# Nanobody changes at a glutamine amidotransferase domain interface

The target is a glutamine amidotransferase type-2 domain-containing protein from Thermotogae.

Target sequence: MQKGMKQLCRIVALKADRDFCMEPYFDFFRTMSERGINSPHGDGYGYVLRNLFEETLYRSEQSVVDAPNNDCTVRSVLLHSRKATGDYRRNLMQVHPFAVSMHGKTYYFVHNGVISRLEAREGVTDSQVYFERIVSMMVGGKNEAFALQSVANDLALKHEYTSLNAIFTDLNRFWVLKLNSDNADTYHDFWYTEHDGILMVSSEEPKKYMSIKEKSRRLDNGELFVF

Starting nanobody, numbered sequentially along the chain: QVQLVESGGGLVQAGGSLRLACIASGRTDSILQMAWFRQAPGKEREFVAAISWIDDTTYYGESVKGRFTISRDNAKNTVYLQMNRLKPEDTAVYFCAARNSFTKNVDTEETYRFWGQGTQVTVSS

This is the structural model for those sequences.
């Protein structure tokens, strides 16, 4: 008999119009995952990064706390760590980011939250179904913003959920949705920060974990934001 | 990254009409919402109208509802403001604005990242 399972996540997304070293931001991501709200998020992590020439997708079931620091030179990055309760046999297939290639591009997806009664098939999580529906709408001709907003709104109408917070991206643009069932939720969150020419969305305010002067903006519940 | 250029302003008699246009250029694929604001001399900038780039939903300030219509040309990255039955109190500099977020708080000028230089509309009595 399957025991209840809950997945908790930390997310960082970064983009600049120049090359930058990801090391401080990866360290921020690790520290937030280890010591942040509802920590530790040590049950797997993944990322995708891009410079001008190549993209690298990496996923691991290992703890991000034990990950070596990453000092790659990049232009854009999407990072995700998880904390799983219940059945830990759920594995690398369930570690974000999820990916699909379509229309000559590769798209990546991360989600933080639980969507009740959405899992229709063994081995396919609620987050994967959420992603698949976005992709299906885009195959049907809808653009990224419309697909993300429409699928999320439909899920919110038809299902109980904690959060539909998600980032959908081709690493050139990041479509970010904050949509929590509870307006007072302070865990399922996104903060936007512009620092040193780098555009950043993160689960927690970066100044808690790194030395920056710039003020962060907390996204509003129900906000779709693109960078 | 995104540049906005307004046109169509001018002098018109009360009861007349004008059509403003705003052409967006640059990295326009990040735009989720566009709006018009206006500022009369000595007054704070006022929200006029907005249109969602996602689903074409339109929003209007109370003082212009029923008289002004915002629309867009899907092919040209252009937003229009059709202003009918103009009154002297519509006299202002009209600004086109764009943002890379979509929320129901369409009138919050601080959330609009990109702004045009404005076009003058003067309505004579």
């Amino acid at each position: 008999m399957q025991k209840g399972m809950k997945q908790l996540c930390r997310i960082v997304a970064l983009k600049a119009d120049r090359d930058f070293c990801m090391e401080p931001y990866f360290d921020f991501f690790r520290t937030m995952s280890e010591r942040g709200i509802n920590s530790p998020h040590g049950d797997g992590y993944g990322y995708v990064l891009r410079n001008l020439f190549e993209e690298t997708l990496y996923r691991s079931e290992q703890s991000v706390v034990d990950a070596p620091n990453n000092d790659c030179t990049v232009r854009s990055v999407l990072l995700h760590s998880r904390k799983a309760t219940g059945d830990y046999r759920r594995n690398l297939m369930q570690v974000h980011p999820f990916a699909v290639s379509m229309h000559g591009k590769t798209y990546y997806f991360v989600h933080n939250g639980v969507i009740s009664r959405l899992e229709a098939r063994e081995g396919v999580t609620d987050s994967q179904v959420y992603f698949e529906r976005i992709v299906s709408m885009m195959v049907g001709g809808k653009n990224e913003a419309f697909a993300l907003q429409s699928v999320a709104n439909d899920l919110a109408l038809k299902h109980e959920y904690t959060s539909l917070n998600a980032i959908f991206t081709d690493l050139n643009r990041f479509w970010v949705l904050k949509l929590n069932s509870d307006n007072a939720d302070t865990y399922h969150d996104f903060w936007y920060t512009e620092h040193d020419g780098i555009l950043m969305v993160s689960s927690e305010e970066p100044k808690k974990y790194m030395s920056i002067k710039e003020k962060s903006r907390r996204l509003d519940n129900g906000e779709l934001f693109v960078f | 990254q995104v540049q906005l250029v307004e046109s169509g302003g001018g002098l018109v008699q009360a009861g007349g009409s004008l059509r403003l246009a705003c052409i967006a250029s640059g990295r326009t694929d990040s735009i989720l919402q566009m709006a018009w604001f206006r500022q009369a001399p000595g007054k704070e900038r006022e929200f006029v109208a907005a249109i969602s780039w996602i689903d074409d939903t339109t929003y209007y300030g109370e003082s212009v509802k029923g008289r002004f219509t915002i629309s867009r040309d899907n092919a040209k990255n252009t937003v229009y403001l059709q202003m009918n039955r103009l009154k002297p109190e519509d006299t202002a500099v009209y600004f086109c604005a764009a943002r890379n977020s979509f929320t129901k708080n369409v009138d919050t000028e601080e959330t609009y990242r990109f702004w045009g230089q404005g076009t003058q509309v003067t309505v004579s009595s």

All structures and binding effects described here come from computation, not from experiment.

## CDR3 and neighbouring loops

The first candidate combines Gln33Tyr in CDR1, Ile54Val in CDR2 and Ser101Leu in CDR3, and is predicted to be damaging. In the parent sequence, Ile54 lies against target Phe146 and Gln149, Ser101 lies against target Glu223 and Phe225, and Gln33 has no steady partner. The candidate cannot be placed reliably on the target, and no single change can be blamed.

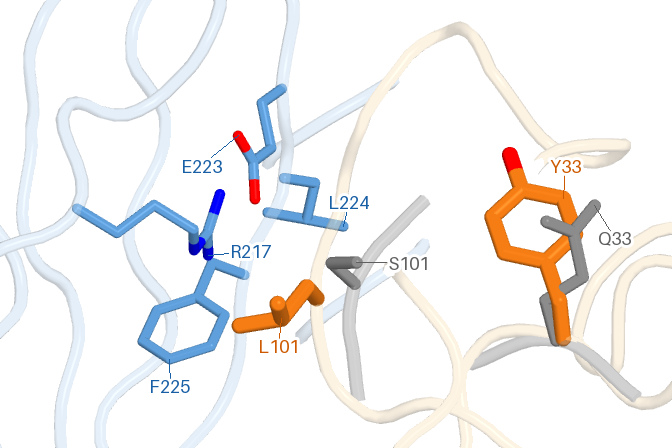
Ser101Leu and Gln33Tyr, laid onto the parent pose near target Glu223 and Phe225, with old side chains gray, new ones orange and target residues blue. In every panel, a dashed line is a polar contact in that particular model; the text goes by what most predictions agree on, which may be fewer bonds.

Asn105Tyr, in CDR3, is predicted to be advantageous. Asn105 makes no lasting contact, whereas tyrosine rests against Asp220 in a target loop, and binder Ser101 gains a hydrogen bond to target Glu223. The larger ring plausibly reaches surface that asparagine cannot. This candidate becomes the parent sequence.

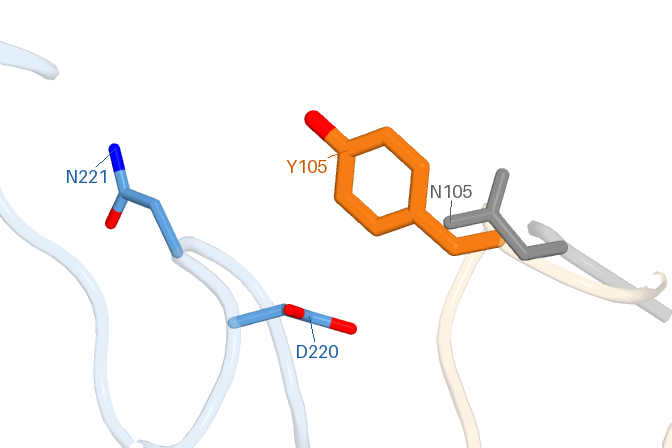
Asn105Tyr beside target Asp220 and Asn221.

The prediction for Arg113Asn, also in CDR3, is that it is tolerated. The salt bridge to target Glu194 disappears, as does the hydrogen bond from binder Ser101, while binder Asp55 gains contact with target Phe146. The charge pair therefore seems dispensable, but with no clear gain the parent sequence keeps Arg113.

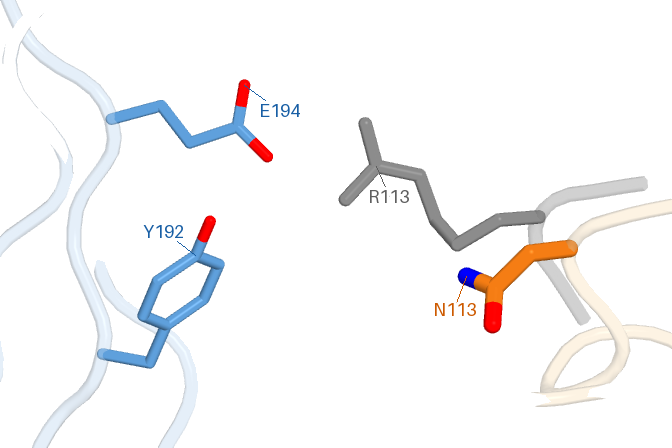
Arg113Asn near target Tyr192 and Glu194.

## CDR2 and CDR1 contacts

Asp55Ser, in CDR2, is predicted to be strongly damaging. Asp55 only grazes target Gln149, yet the serine candidate has no dependable binding pose. So slight a contact does not explain the result.

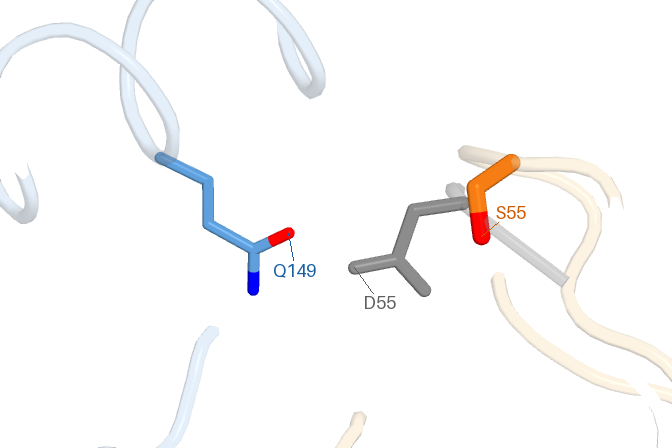
Asp55Ser near target Gln149.

Together, Asp29Ser and Ser30Ala in CDR1 and Ser101Arg in CDR3 are expected to be damaging, and their placement on the target is uncertain. In the parent sequence, Asp29 forms a salt bridge and a backbone hydrogen bond with target Arg173, and Ser30 brushes target Arg173 and Val226. Ser101 hydrogen-bonds to target Glu223. Losing either the charge pair or the small hydroxyl at 101 could contribute.

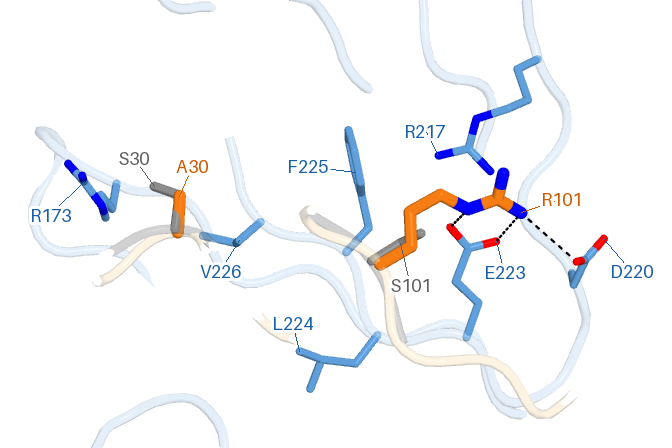
Ser101Arg and Ser30Ala with target Arg173, Arg217, Asp220 and Glu223 to Val226.

A strongly damaging effect is predicted for Leu32Gly in CDR1. Leu32 sits on Leu224, Phe225 and Val226, a hydrophobic stretch of the target's C-terminal strand, and no convincing complex emerges with glycine. Removing the side chain probably uncovers this patch and may also loosen the loop.

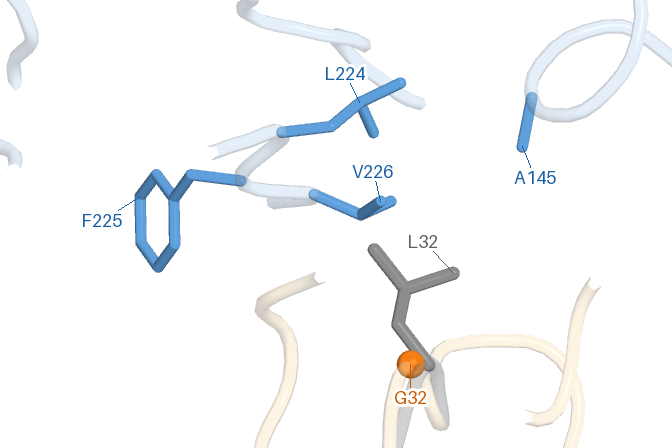
Leu32Gly with target Ala145, Leu224, Phe225 and Val226.

## CDR3 along the target strand

Ser101Ile on its own is predicted to be strongly damaging and leaves the pose unresolved. Serine fits against target Glu223 and Phe225 and hydrogen-bonds to the glutamate. Isoleucine cannot form that side-chain bond, and its branched bulk may crowd the strand.

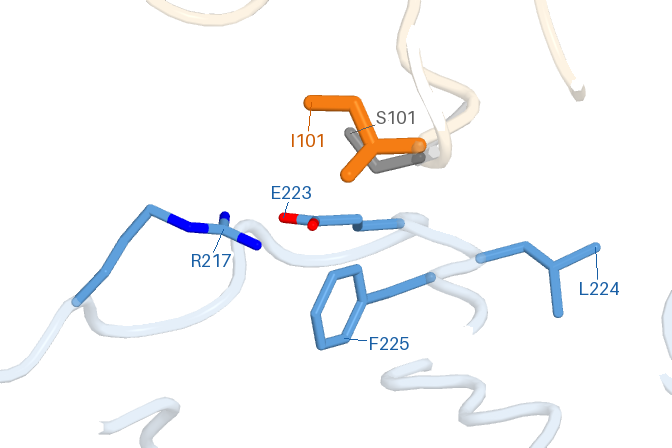
Ser101Ile near target Arg217, Glu223, Leu224 and Phe225.

At the next position, Phe102Thr is predicted to be strongly advantageous. Phenylalanine touches target Gln149 and pairs backbone to backbone with target Leu224. Threonine gives up the Gln149 contact, keeps the pairing and adds a hydrogen bond to the Leu224 backbone. Binder Thr103 gains a hydrogen bond to target Asp220 and binder Asp55 meets target Phe146, although Leu32, Ser101 and Tyr105 each lose some packing. A small, polar residue that favors strand conformations appears to suit this edge better than a ring. Thr102 joins the parent sequence.

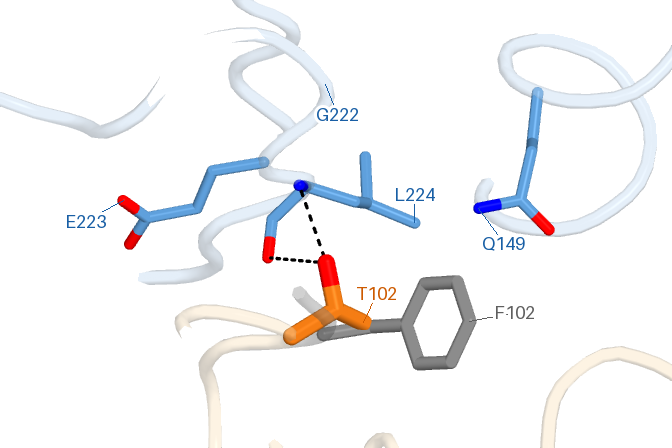
Phe102Thr with target Gln149, Gly222, Glu223 and Leu224.

Asn100His alone is computed to be strongly damaging. Both residues pair their backbone with target Val226, but histidine trades asparagine's additional hydrogen bond to that backbone for packing on target Phe225 and Val226. Binder Leu32 and Tyr105 recover contacts, while Asp55 leaves target Phe146. The trade may be a poor one in this particular parent sequence, though the contacts hardly account for so large an effect.

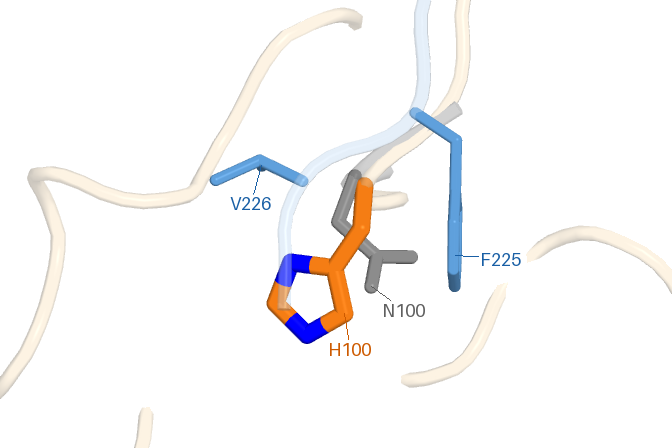
Asn100His beside target Phe225 and Val226.

## CDR2 and the target helix

For Trp53Gly in CDR2, the predicted effect is damaging. Tryptophan makes only glancing contact with target Asn143, and glycine has no steady partner. Little interface is lost, so the cost may lie in the shape or rigidity of the loop.

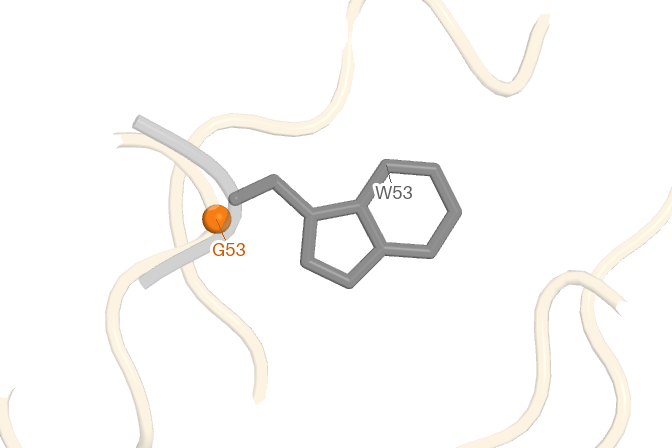
Trp53Gly, with no target residue close enough to be drawn.

A candidate carrying Ile54Leu, Ser101Phe and Thr102Leu is predicted to be strongly damaging, with no trustworthy pose. In the parent sequence, Ile54 nestles between the target helix (Ala145, Phe146 and Gln149) and target Leu224. The changes reshape this contact and remove the hydroxyls at 101 and 102, both of which lie along the target strand. Their separate effects are unknown.

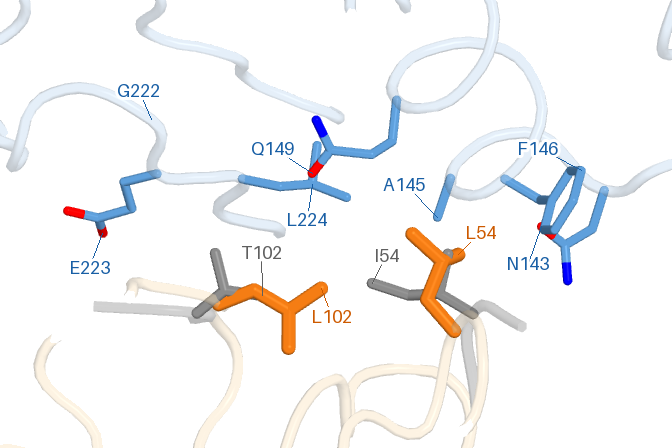
Ile54Leu and Thr102Leu with target Ala145, Phe146, Gln149 and Gly222 to Leu224.

Leu32Ile, Ile54Leu and Asn100Phe together are likewise expected to be strongly damaging, and the model settles on no clear arrangement. The first two changes keep the hydrophobic character but move the branch point of side chains that meet target Leu224. The third removes the amide beside target Val226. Shape may matter here as well as hydrophobicity, but the changes are not tested separately.

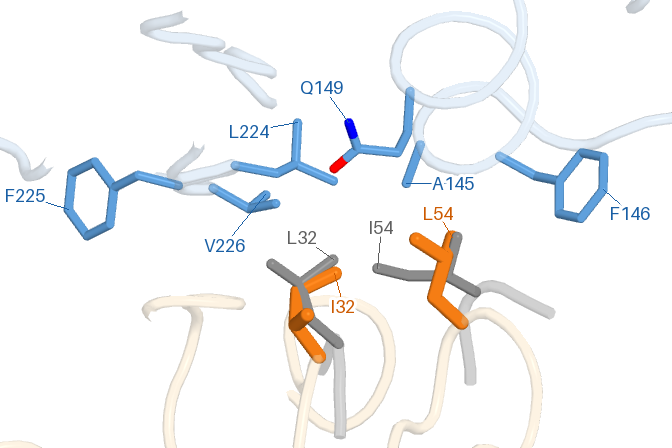
Ile54Leu and Leu32Ile with target Ala145, Phe146, Gln149 and Leu224 to Val226.

## CDR1 and CDR3 at the ends of the target strand

The combination of Asp29Lys, Ser30Gly and Ser101Arg is predicted to be damaging. Lys29 still touches target Arg173 but replaces a salt bridge with a second positive charge, and Gly30 only skims that residue. Arg101 forms salt bridges with target Asp220 and Glu223, yet also approaches the like-charged target Arg217, and binder Thr103 loses its contacts with those two acids. The new charge pairs evidently do not offset the combined losses.

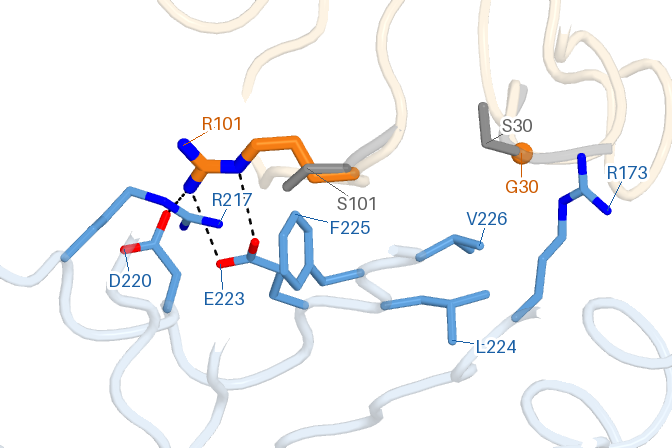
Ser101Arg and Ser30Gly with target Arg173, Arg217, Asp220 and Glu223 to Val226.

With Arg27Lys and Asp29Leu in CDR1 and Asn100Arg in CDR3, the prediction is strongly damaging. Arg27 forms a salt bridge with target Asp17, despite lying near the positive target residues Lys15 and Arg173, whereas Lys27 holds no steady contact. Leu29 touches target Arg173 without pairing with its charge. Arg100 leans on target Phe225 and keeps the backbone pairing with target Val226, but lacks asparagine's extra hydrogen bond. Any of these polar losses may contribute.

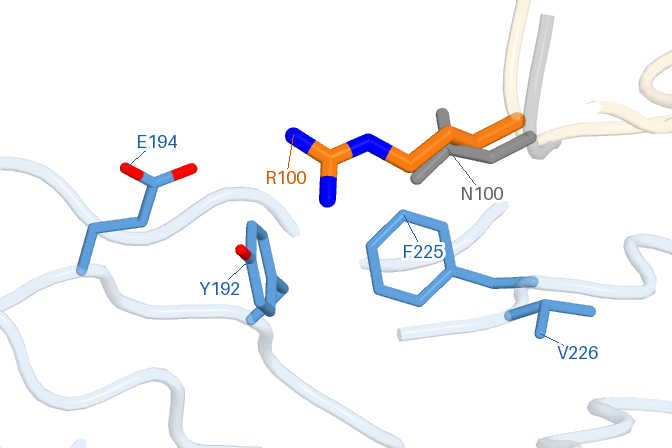
Asn100Arg with target Tyr192, Glu194, Phe225 and Val226.

Ser30Met, Ile54Val and Asn100His in combination are predicted to be advantageous. Ser30 touches only target Arg173, while methionine also reaches target Val226 and Phe227. Val54 keeps the same partners as isoleucine, and His100 lies on target Phe225 and Val226 with its backbone pairing intact. Binder Leu32, Ser101 and Thr102 gain packing along the strand, while Asp29 and Asp55 lose some and Thr102 loses its extra hydrogen bond.

Since Asn100His alone is predicted to be strongly damaging, its effect seems to depend on the accompanying changes. Wider hydrophobic coverage by Met30 is a plausible contributor, but no candidate isolates it. All three changes enter the parent sequence.

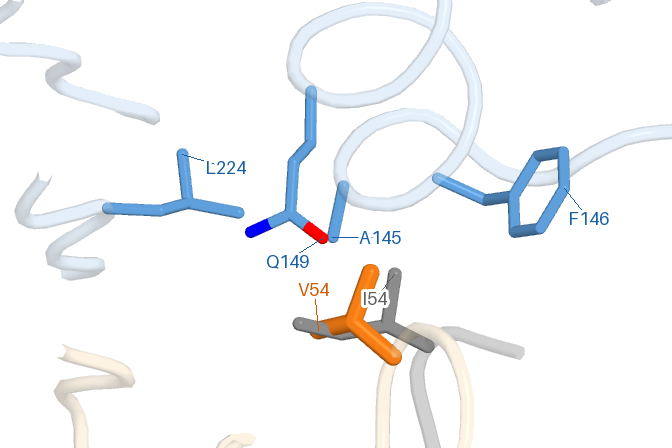
Ile54Val with target Ala145, Phe146, Gln149 and Leu224.

Tyr105His is predicted to be strongly damaging. Tyrosine rests on target Asp220 in this parent sequence, but histidine, like the original asparagine, finds no stable partner. Binder Met30 also loses target Val226 and binder Thr111 loses target Arg217, although His100 and Thr102 gain hydrogen bonds to the strand backbone and Asp29 packs on target Arg173 again. Tyrosine's greater reach may help to seat the loop.

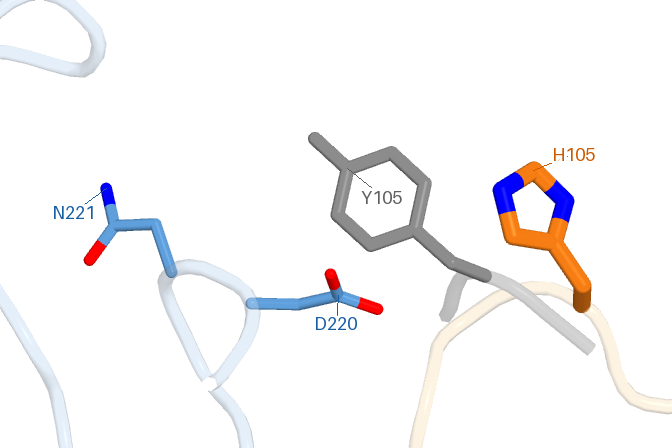
Tyr105His near target Asp220 and Asn221.

The computed effect of Asp29Tyr is strongly damaging. Tyrosine hydrogen-bonds to target Lys15 and lies against target Arg173 and Val226, but the salt bridge to Arg173 is gone and binder Met30 loses contact with both Arg173 and Val226. New polar contacts from binder Arg27, His100 and Thr102 do not compensate. The ring probably competes with methionine for the same surface while giving up a useful charge.

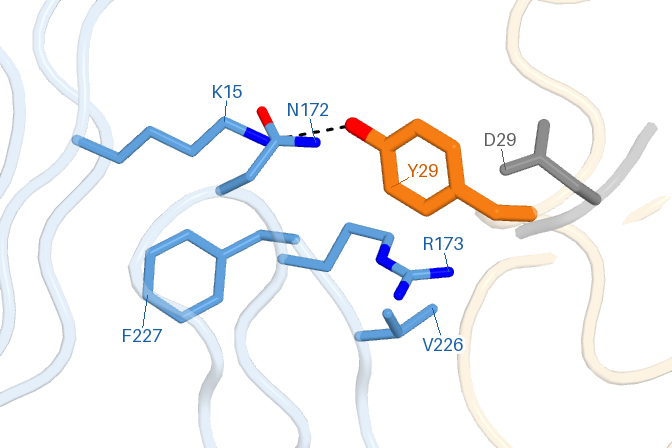
Asp29Tyr with target Lys15, Asn172, Arg173, Val226 and Phe227.

## The resulting interface

The best design carries Ser30Met, Ile54Val, Asn100His, Phe102Thr and Asn105Tyr. Together these changes are predicted to be strongly advantageous relative to the starting nanobody, and the interface is modelled with confidence.

Final sequence: QVQLVESGGGLVQAGGSLRLACIASGRTDMILQMAWFRQAPGKEREFVAAISWVDDTTYYGESVKGRFTISRDNAKNTVYLQMNRLKPEDTAVYFCAARHSTTKYVDTEETYRFWGQGTQVTVSS

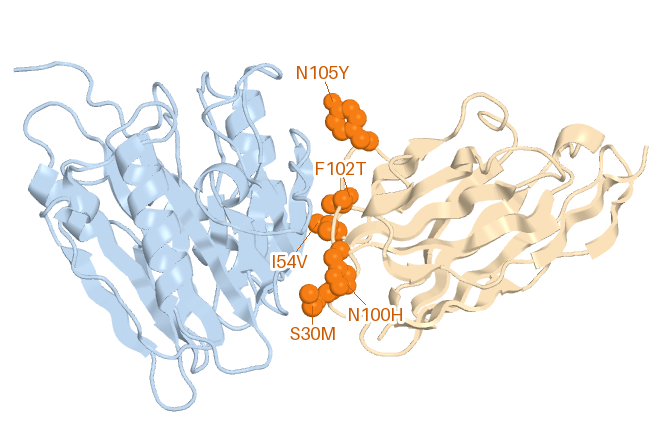
The whole final complex, with the target pale blue, the binder pale orange and side chains that differ from the start as orange spheres.

The predictions favor a binder that pairs with the target's C-terminal strand, through backbone hydrogen bonds from binder positions 100 and 102 to target Val226 and Leu224. They favor small hydroxyl side chains along this edge, namely serine at 101 beside target Glu223 and threonine at 102. Around it, binder Leu32 and Met30 cover target Leu224 to Phe227, and a branched aliphatic residue at 54 meets the target helix at Ala145, Phe146 and Gln149. Histidine at 100 is favored only in the company of Met30 and Val54.

At the margins, the predictions favor aspartate at 29 opposite target Arg173 and tyrosine at 105 near target Asp220, while the salt bridge from binder Arg113 to target Glu194 appears optional. They argue against bulky residues at 101, removing the negative charge at 29 and stripping the side chain from 32. Binder Trp53 and Asp55 also appear worth keeping, even though they make little contact with the target.